The starting design was a 112-residue nanobody against a growth inhibitor protein from Clostridia, and it had no reliably predicted position on that target. All structures and outcomes here were computed, with each verdict resting on a predicted interface and none on an experiment.

Target sequence: MTKFEPGEVVLVPFPFSDLTGVKKRPALVLADIEGGHEIICLMLTSVQMKSEKYEYNIASWKEAGLLKPTVARIHRLFTLNQNMVHKKLGRLAAEEYTIILQRVINLLTYKI

Starting nanobody: EVQLVESGGGLVQAGGSLRLSCVASGITIRNKAMAWYRQPPGNERDWVATIFRENTAYADSVKGRFTVSRDNAKNTLYLQMNSLEPEDTATYYCWDPRNMIWGQGTLVTVSS

This is the structural model for those sequences.
Amino acid sequence: MTKFEPGEVVLVPFPFSDLTGVKKRPALVLADIEGGHEIICLMLTSVQMKSEKYEYNIASWKEAGLLKPTVARIHRLFTLNQNMVHKKLGRLAAEEYTIILQRVINLLTYKI
Amino acid sequence: EVQLVESGGGLVQAGGSLRLSCVASGITIRNKAMAWYRQPPGNERDWVATIFRENTAYADSVKGRFTVSRDNAKNTLYLQMNSLEPEDTATYYCWDPRNMIWGQGTLVTVSS
Repeated sequence: MTKFEPGEVVLVPFPFSDLTGVKKRPALVLADIEGGHEIICLMLTSVQMKSEKYEYNIASWKEAGLLKPTVARIHRLFTLNQNMVHKKLGRLAAEEYTIILQRVINLLTYKI
Repeated sequence: EVQLVESGGGLVQAGGSLRLSCVASGITIRNKAMAWYRQPPGNERDWVATIFRENTAYADSVKGRFTVSRDNAKNTLYLQMNSLEPEDTATYYCWDPRNMIWGQGTLVTVSS
């Protein structure tokens, strides 16, 4: 089985319920769940929103293997069976990954 | 203590240009992710541009007209704004996404 590492950018099916779908969406790997064959991902999209609270606009998107300027949706986490990943596209630069990860952590711990 | 101080705003006629500056202290901005946001009167803050190392990304509404850059020796982030339009009227903020620190903002008013 191919291992996935935090910070990798992968191409996944959209929507989750249709394995034969032709629509694919980039996602950022946050965690590989040992023994469960699952990964935790964050949604990536080329559609910009006017909400600084829930998005991070990636500067180094081209180097990460993305085809267009891309936004990380800080609140759009999901779990995916790793056999549904179509391909690895690249890896996000470590500083931008750290910024995104910290944003997710801050969101999840807001009132703790 | 991290501080970001914007300057260079003012009143300018449509079609004109301005260069905004953001002087950082308490951090070194060299190679770090930094961003510009703007808040039009009565609206939420909108993303304008991000810079990380030599990579830049821009909102569609400013692409081709605005350029983000930095001067590492002066620890200063810049936003060059050309072909200004009345809809560019806003308070412009410098943002450090890692520390989640905003500047105080500098007002840009574009008149017909």

Numbering runs sequentially along each chain, without an antibody scheme. Each edit was made on the parent sequence, meaning the best design up to that point.

Trial 1, F52R in CDR2, was predicted to impair binding. It replaced an aromatic ring with a flexible, positively charged side chain, but neither version docked convincingly enough for contacts to explain the result.

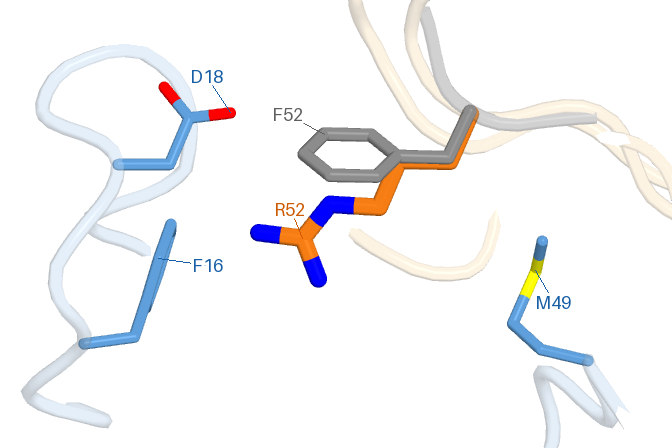
F52R near target F16, D18 and M49, with the old binder laid onto the new pose, the old side chain gray, the new one orange and target residues blue. In every panel, a dashed line is a polar contact in that particular model; only those that persist from model to model count as bonds in the text.

In trial 2, A57H in CDR2 gave weaker predicted binding. Exchanging a methyl group for a polar ring left the nanobody's placement uncertain.

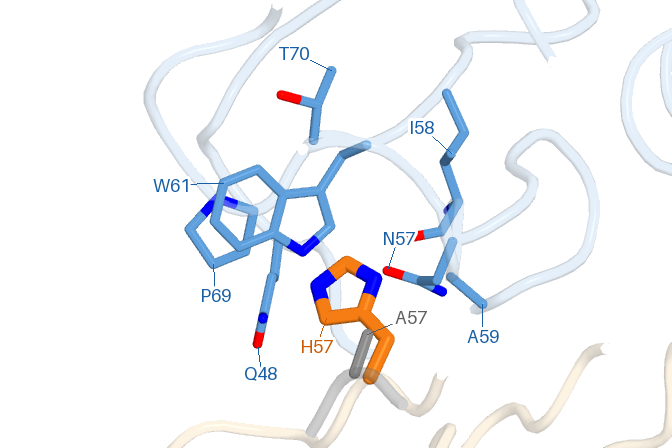
A57H with target residues including N57, I58, A59 and W61.

Trial 3 made R98Y in CDR3, and predicted binding was weaker. A positive charge gave way to an aromatic ring, with no dependable contacts to compare.

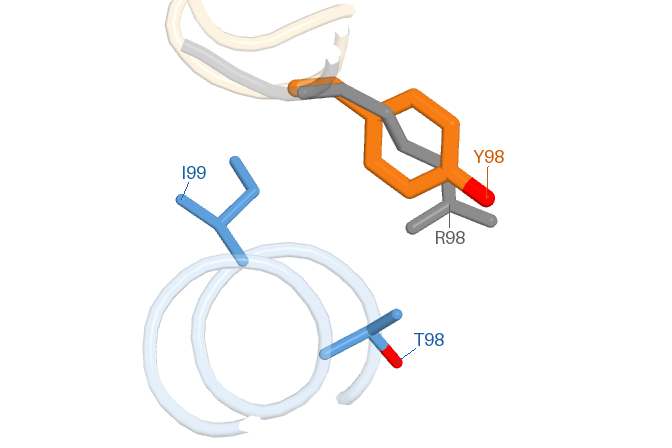
R98Y beside target T98 and I99.

P97M, in trial 4, was predicted to impair binding. Methionine would free the CDR3 backbone from proline's constraint and add hydrophobic reach, but no clear binding mode emerged.

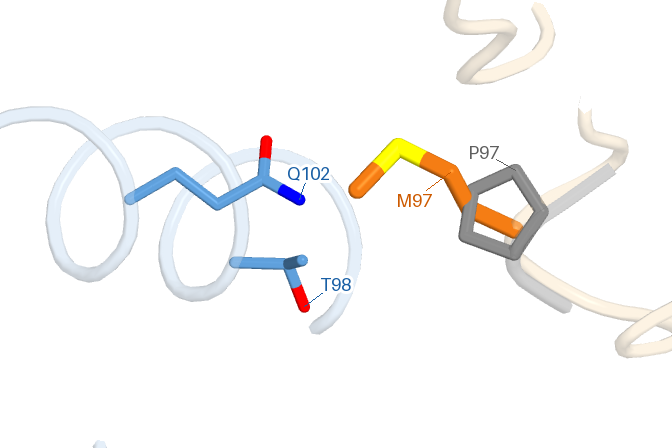
P97M near target T98 and Q102, with the old binder laid onto the new pose.

With R98N in trial 5, predicted binding weakened. The shorter, neutral amide left the docking unresolved, as tyrosine had.

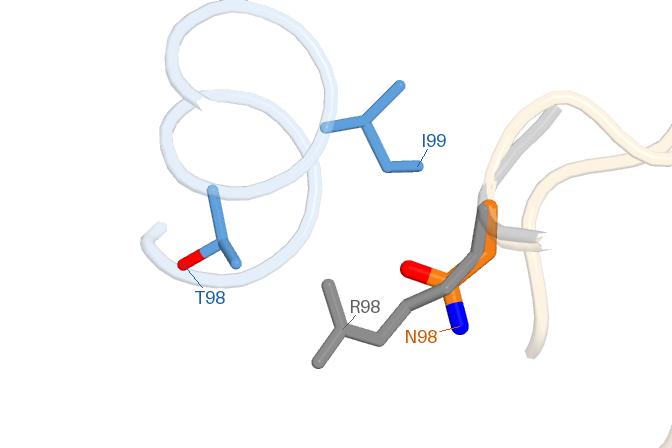
R98N beside target T98 and I99.

Trial 6, N55L in CDR2, produced weaker predicted binding. Leucine is close to asparagine in size and lacks its hydrogen-bonding groups, though the pose was too uncertain to show whether that mattered.

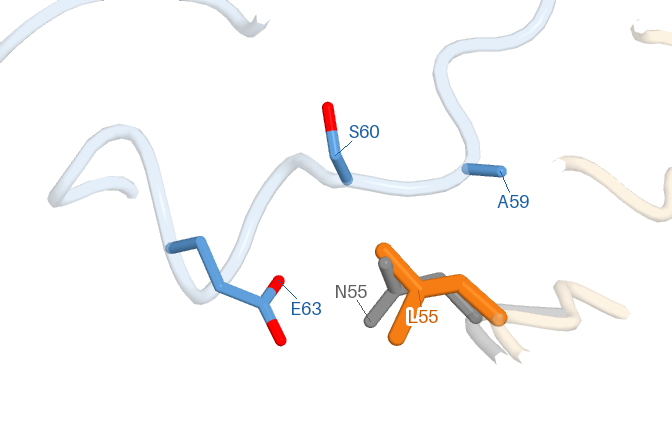
N55L with target A59, S60 and E63.

In trial 7, A59I in CDR2 was predicted to impair binding. The added hydrophobic bulk did not settle the pose, and the starting design remained the parent sequence.

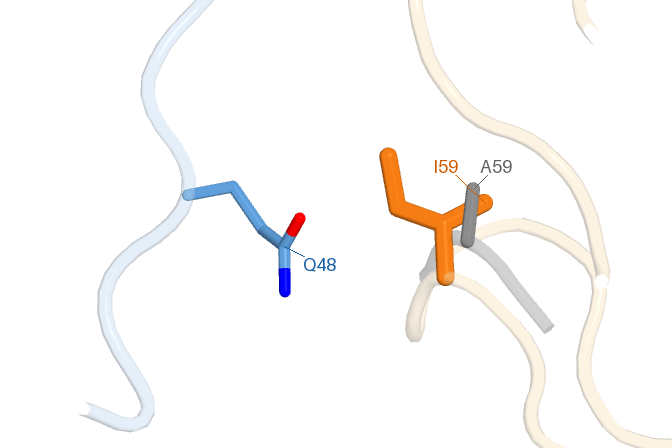
A59I near target Q48.

Trial 8, W95Y in CDR3, was predicted to improve binding greatly and was carried forward. The nanobody now had a defined pose, with CDR2 against the target loop around A59 and S60, and CDR3 against the target helix bearing I99. Binder Y95 itself made no consistent contact with the target, so the benefit was probably indirect. The smaller ring may have let CDR3 sit differently.

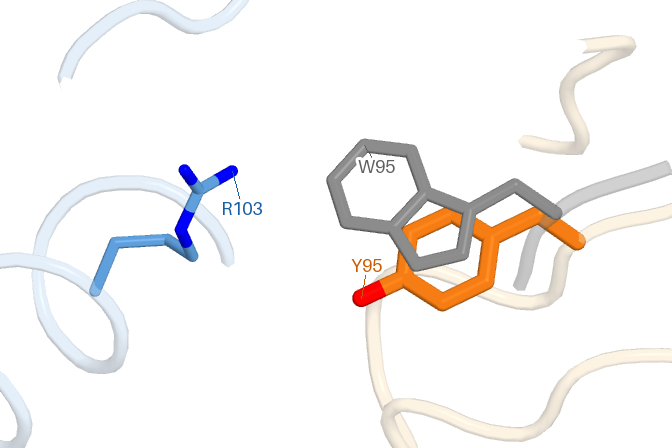
W95Y with target R103.

Predicted binding was weaker after A57N in trial 9. Binder A57 had only grazed target I58 and A59, whereas the asparagine lay against target Y56 and N57 and formed hydrogen bonds to the latter, including its backbone. The pose also changed, so those bonds may have come at the expense of a better overall fit.

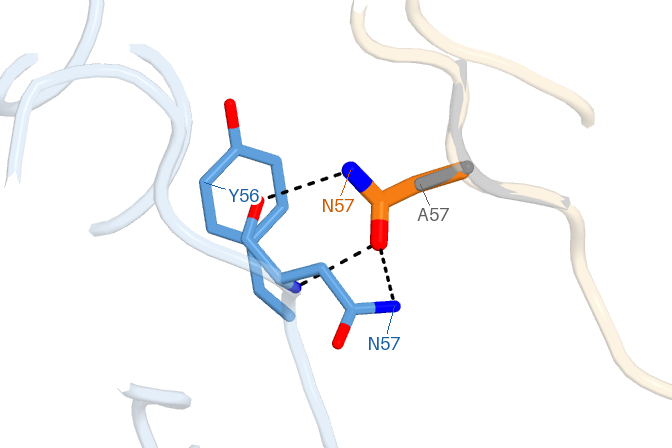
A57N near target Y56 and N57, with the old binder laid onto the new pose.

Trial 10, F52L, left predicted binding about the same and was not kept. Binder F52 had rested on target S60, A93, E95 and E96. Leucine retained only the glutamates, while binder T50 gained a hydrogen bond to the backbone of target N57, possibly offsetting the lost packing.

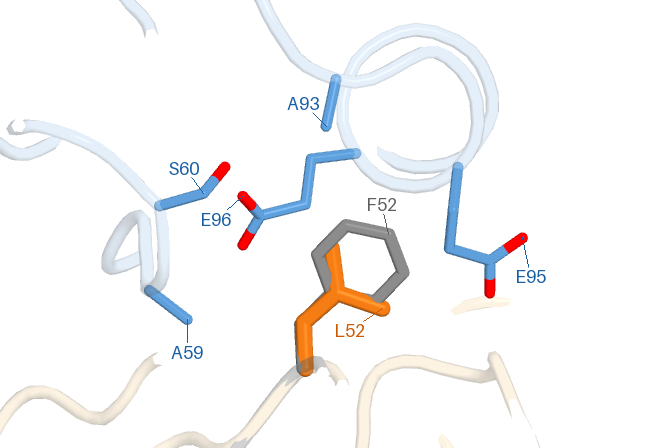
F52L among target A59, S60, A93, E95 and E96.

N55D, in trial 11, was predicted to impair binding severely. Binder N55 had nestled against target A59 and S60 and hydrogen-bonded to target E63; with aspartate, the pose became unreliable. Aspartate has nearly the same shape, but its charged side chain cannot donate that bond and would probably repel the glutamate.

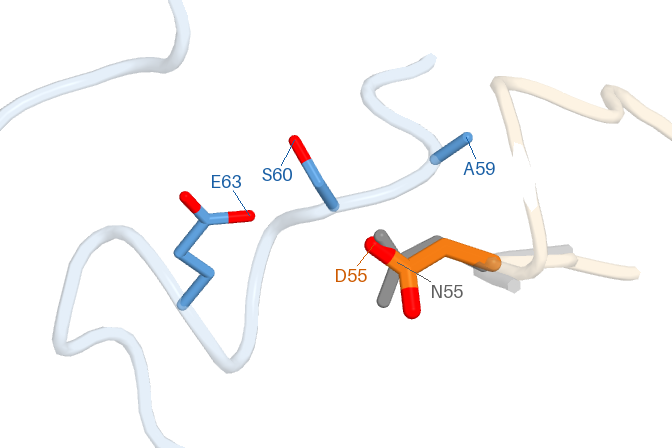
N55D with target A59, S60 and E63.

In trial 12, F52M made predicted binding much weaker. The ring's contacts with target S60, A93, E95 and E96 gave way to an uncertain placement. Since leucine had been tolerated, losing aromaticity was an unlikely cause, and methionine's flexible, unbranched chain may simply have fitted less firmly.

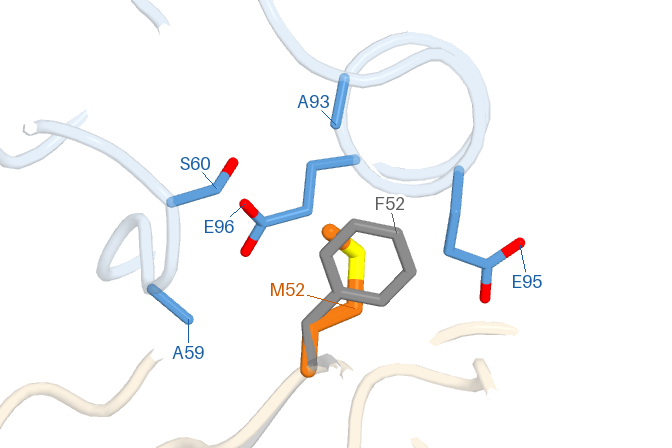
F52M among target A59, S60, A93, E95 and E96.

Trial 13 introduced N55G, and predicted binding fell sharply. Glycine removed the side chain that had met target A59, S60 and E63, and the nanobody no longer docked convincingly. No charge was added this time, suggesting that the amide itself mattered, although a looser loop could also have contributed.

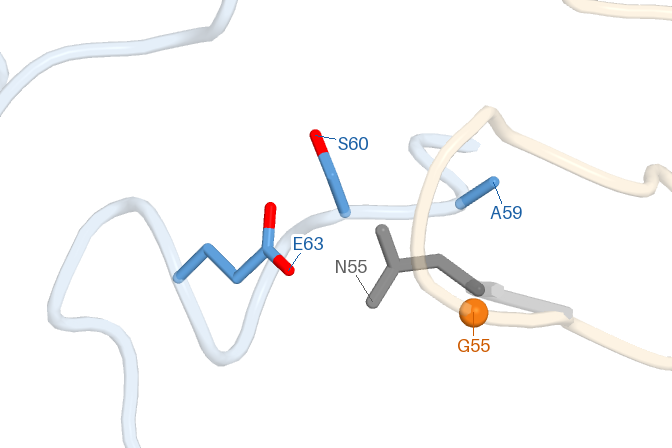
N55G near target A59, S60 and E63, with the variant laid onto the earlier design's pose.

With P97E in trial 14, predicted binding was stronger, and the parent sequence became W95Y+P97E. Glutamate preserved proline's packing against target Y56 and I99, while adding a salt bridge and a backbone hydrogen bond to target R103. That pairing plausibly outweighed the loss of contact between binder T50 and target A59.

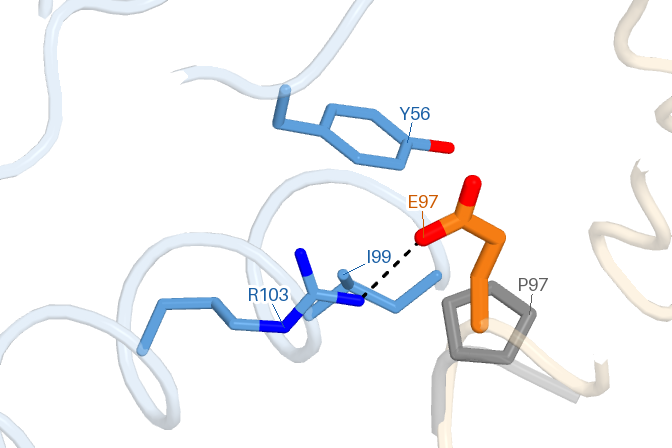
P97E with target Y56, I99 and R103.

F52I, in trial 15, made little difference to predicted binding and was set aside. Isoleucine kept the contacts with target E95 and E96 but gave up S60 and A93. Binder T50 and A57 both came to rest on target A59, which may have compensated.

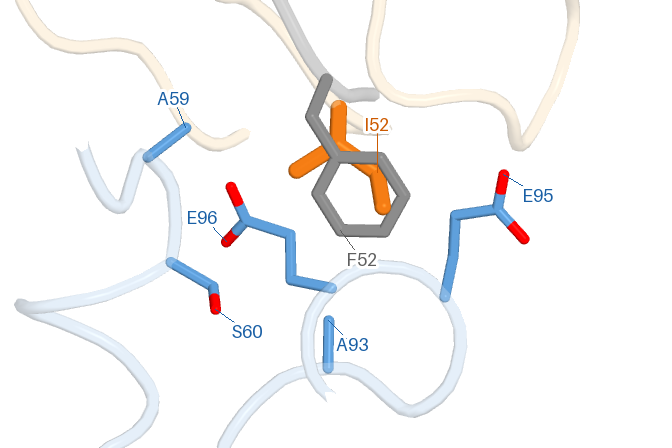
F52I among target A59, S60, A93, E95 and E96.

Trial 16, E97F, was predicted to impair binding greatly. Binder E97 had engaged target Y56, I99 and R103, whereas the variant had no trustworthy pose. A ring might seem a good match for tyrosine and isoleucine, but it could not form the salt bridge and may have been too bulky.

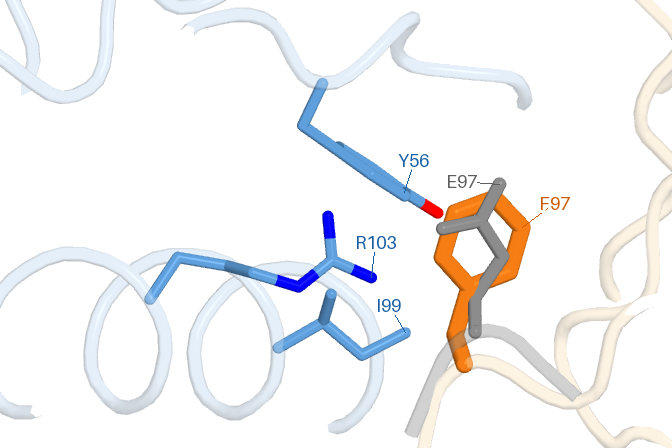
E97F near target Y56, I99 and R103, with the variant laid onto the earlier design's pose.

Predicted binding was essentially unchanged by R98I in trial 17, so arginine stayed. Isoleucine lost the salt bridge to target E95, kept the packing on target T98 and I99, and added a backbone hydrogen bond to target Q102. Elsewhere, binder A33 gained a backbone hydrogen bond to target E95, binder Y37 hydrogen-bonded to target R103, and binder A57 met target A59. Binder E97 lost its backbone bond to target R103, and the gains and losses apparently balanced.

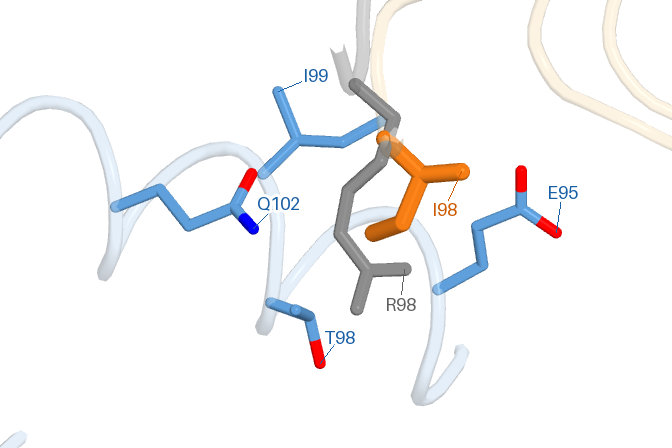
R98I with target E95, T98, I99 and Q102.

Trial 18 repeated F52L, now on W95Y+P97E, and the edit was predicted to improve binding and was kept. Leucine again touched target E95 and E96 while giving up S60 and A93. This time, binder framework residue D46 gained a salt bridge to target K50, and binder T50 regained target A59. F52I had also restored that T50 contact without a net benefit, which makes the salt bridge or leucine's shape the likelier explanation. An edit that had been neutral before P97E thus became useful after it.

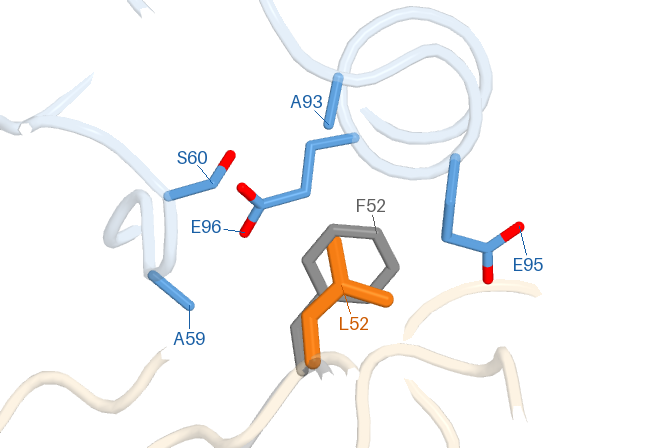
F52L among target A59, S60, A93, E95 and E96.

The best design overall was F52L+W95Y+P97E. Its predicted binding was far stronger than that of the starting design, although the modelled interface was only moderately certain.

Final nanobody: EVQLVESGGGLVQAGGSLRLSCVASGITIRNKAMAWYRQPPGNERDWVATILRENTAYADSVKGRFTVSRDNAKNTLYLQMNSLEPEDTATYYCYDERNMIWGQGTLVTVSS

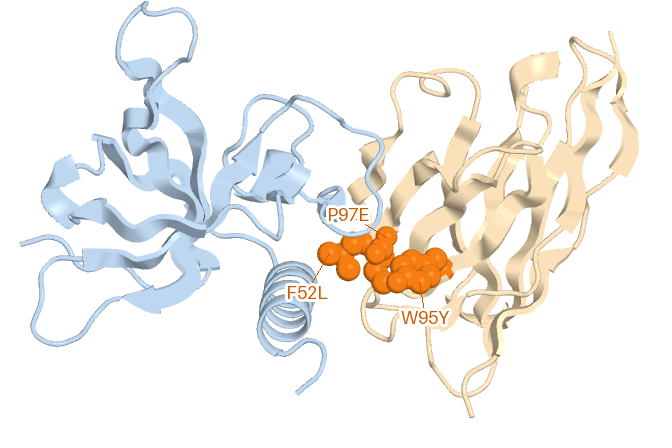
The whole final complex, with the target pale blue, the binder pale orange and the side chains that differ from the start as orange spheres.

The predictions favored a binder that spanned the target's Y56 to E63 stretch and its E95 to R103 helix. In CDR3, they preferred tyrosine over tryptophan at binder position 95, apparently in a supporting role, and glutamate at 97 to lie against target Y56 and I99 while pairing with R103. Binder position 98 accepted arginine or isoleucine against target T98 and I99, so its charge appeared dispensable. In CDR2, they favored asparagine at 55 as a hydrogen-bond donor to target E63, and leucine at 52 against target E95 and E96, with phenylalanine and isoleucine tolerated.

Further support came from binder D46, W47, T50 and M100, which met target K50, N57, A59 and R103 respectively, though none was edited. Binder E54 sat near target E63, a possible repulsion that also went untested. The predictions argued most strongly against aspartate or glycine at binder position 55, methionine at 52 and phenylalanine at 97, and they favored keeping the small alanine at 57 over histidine or asparagine.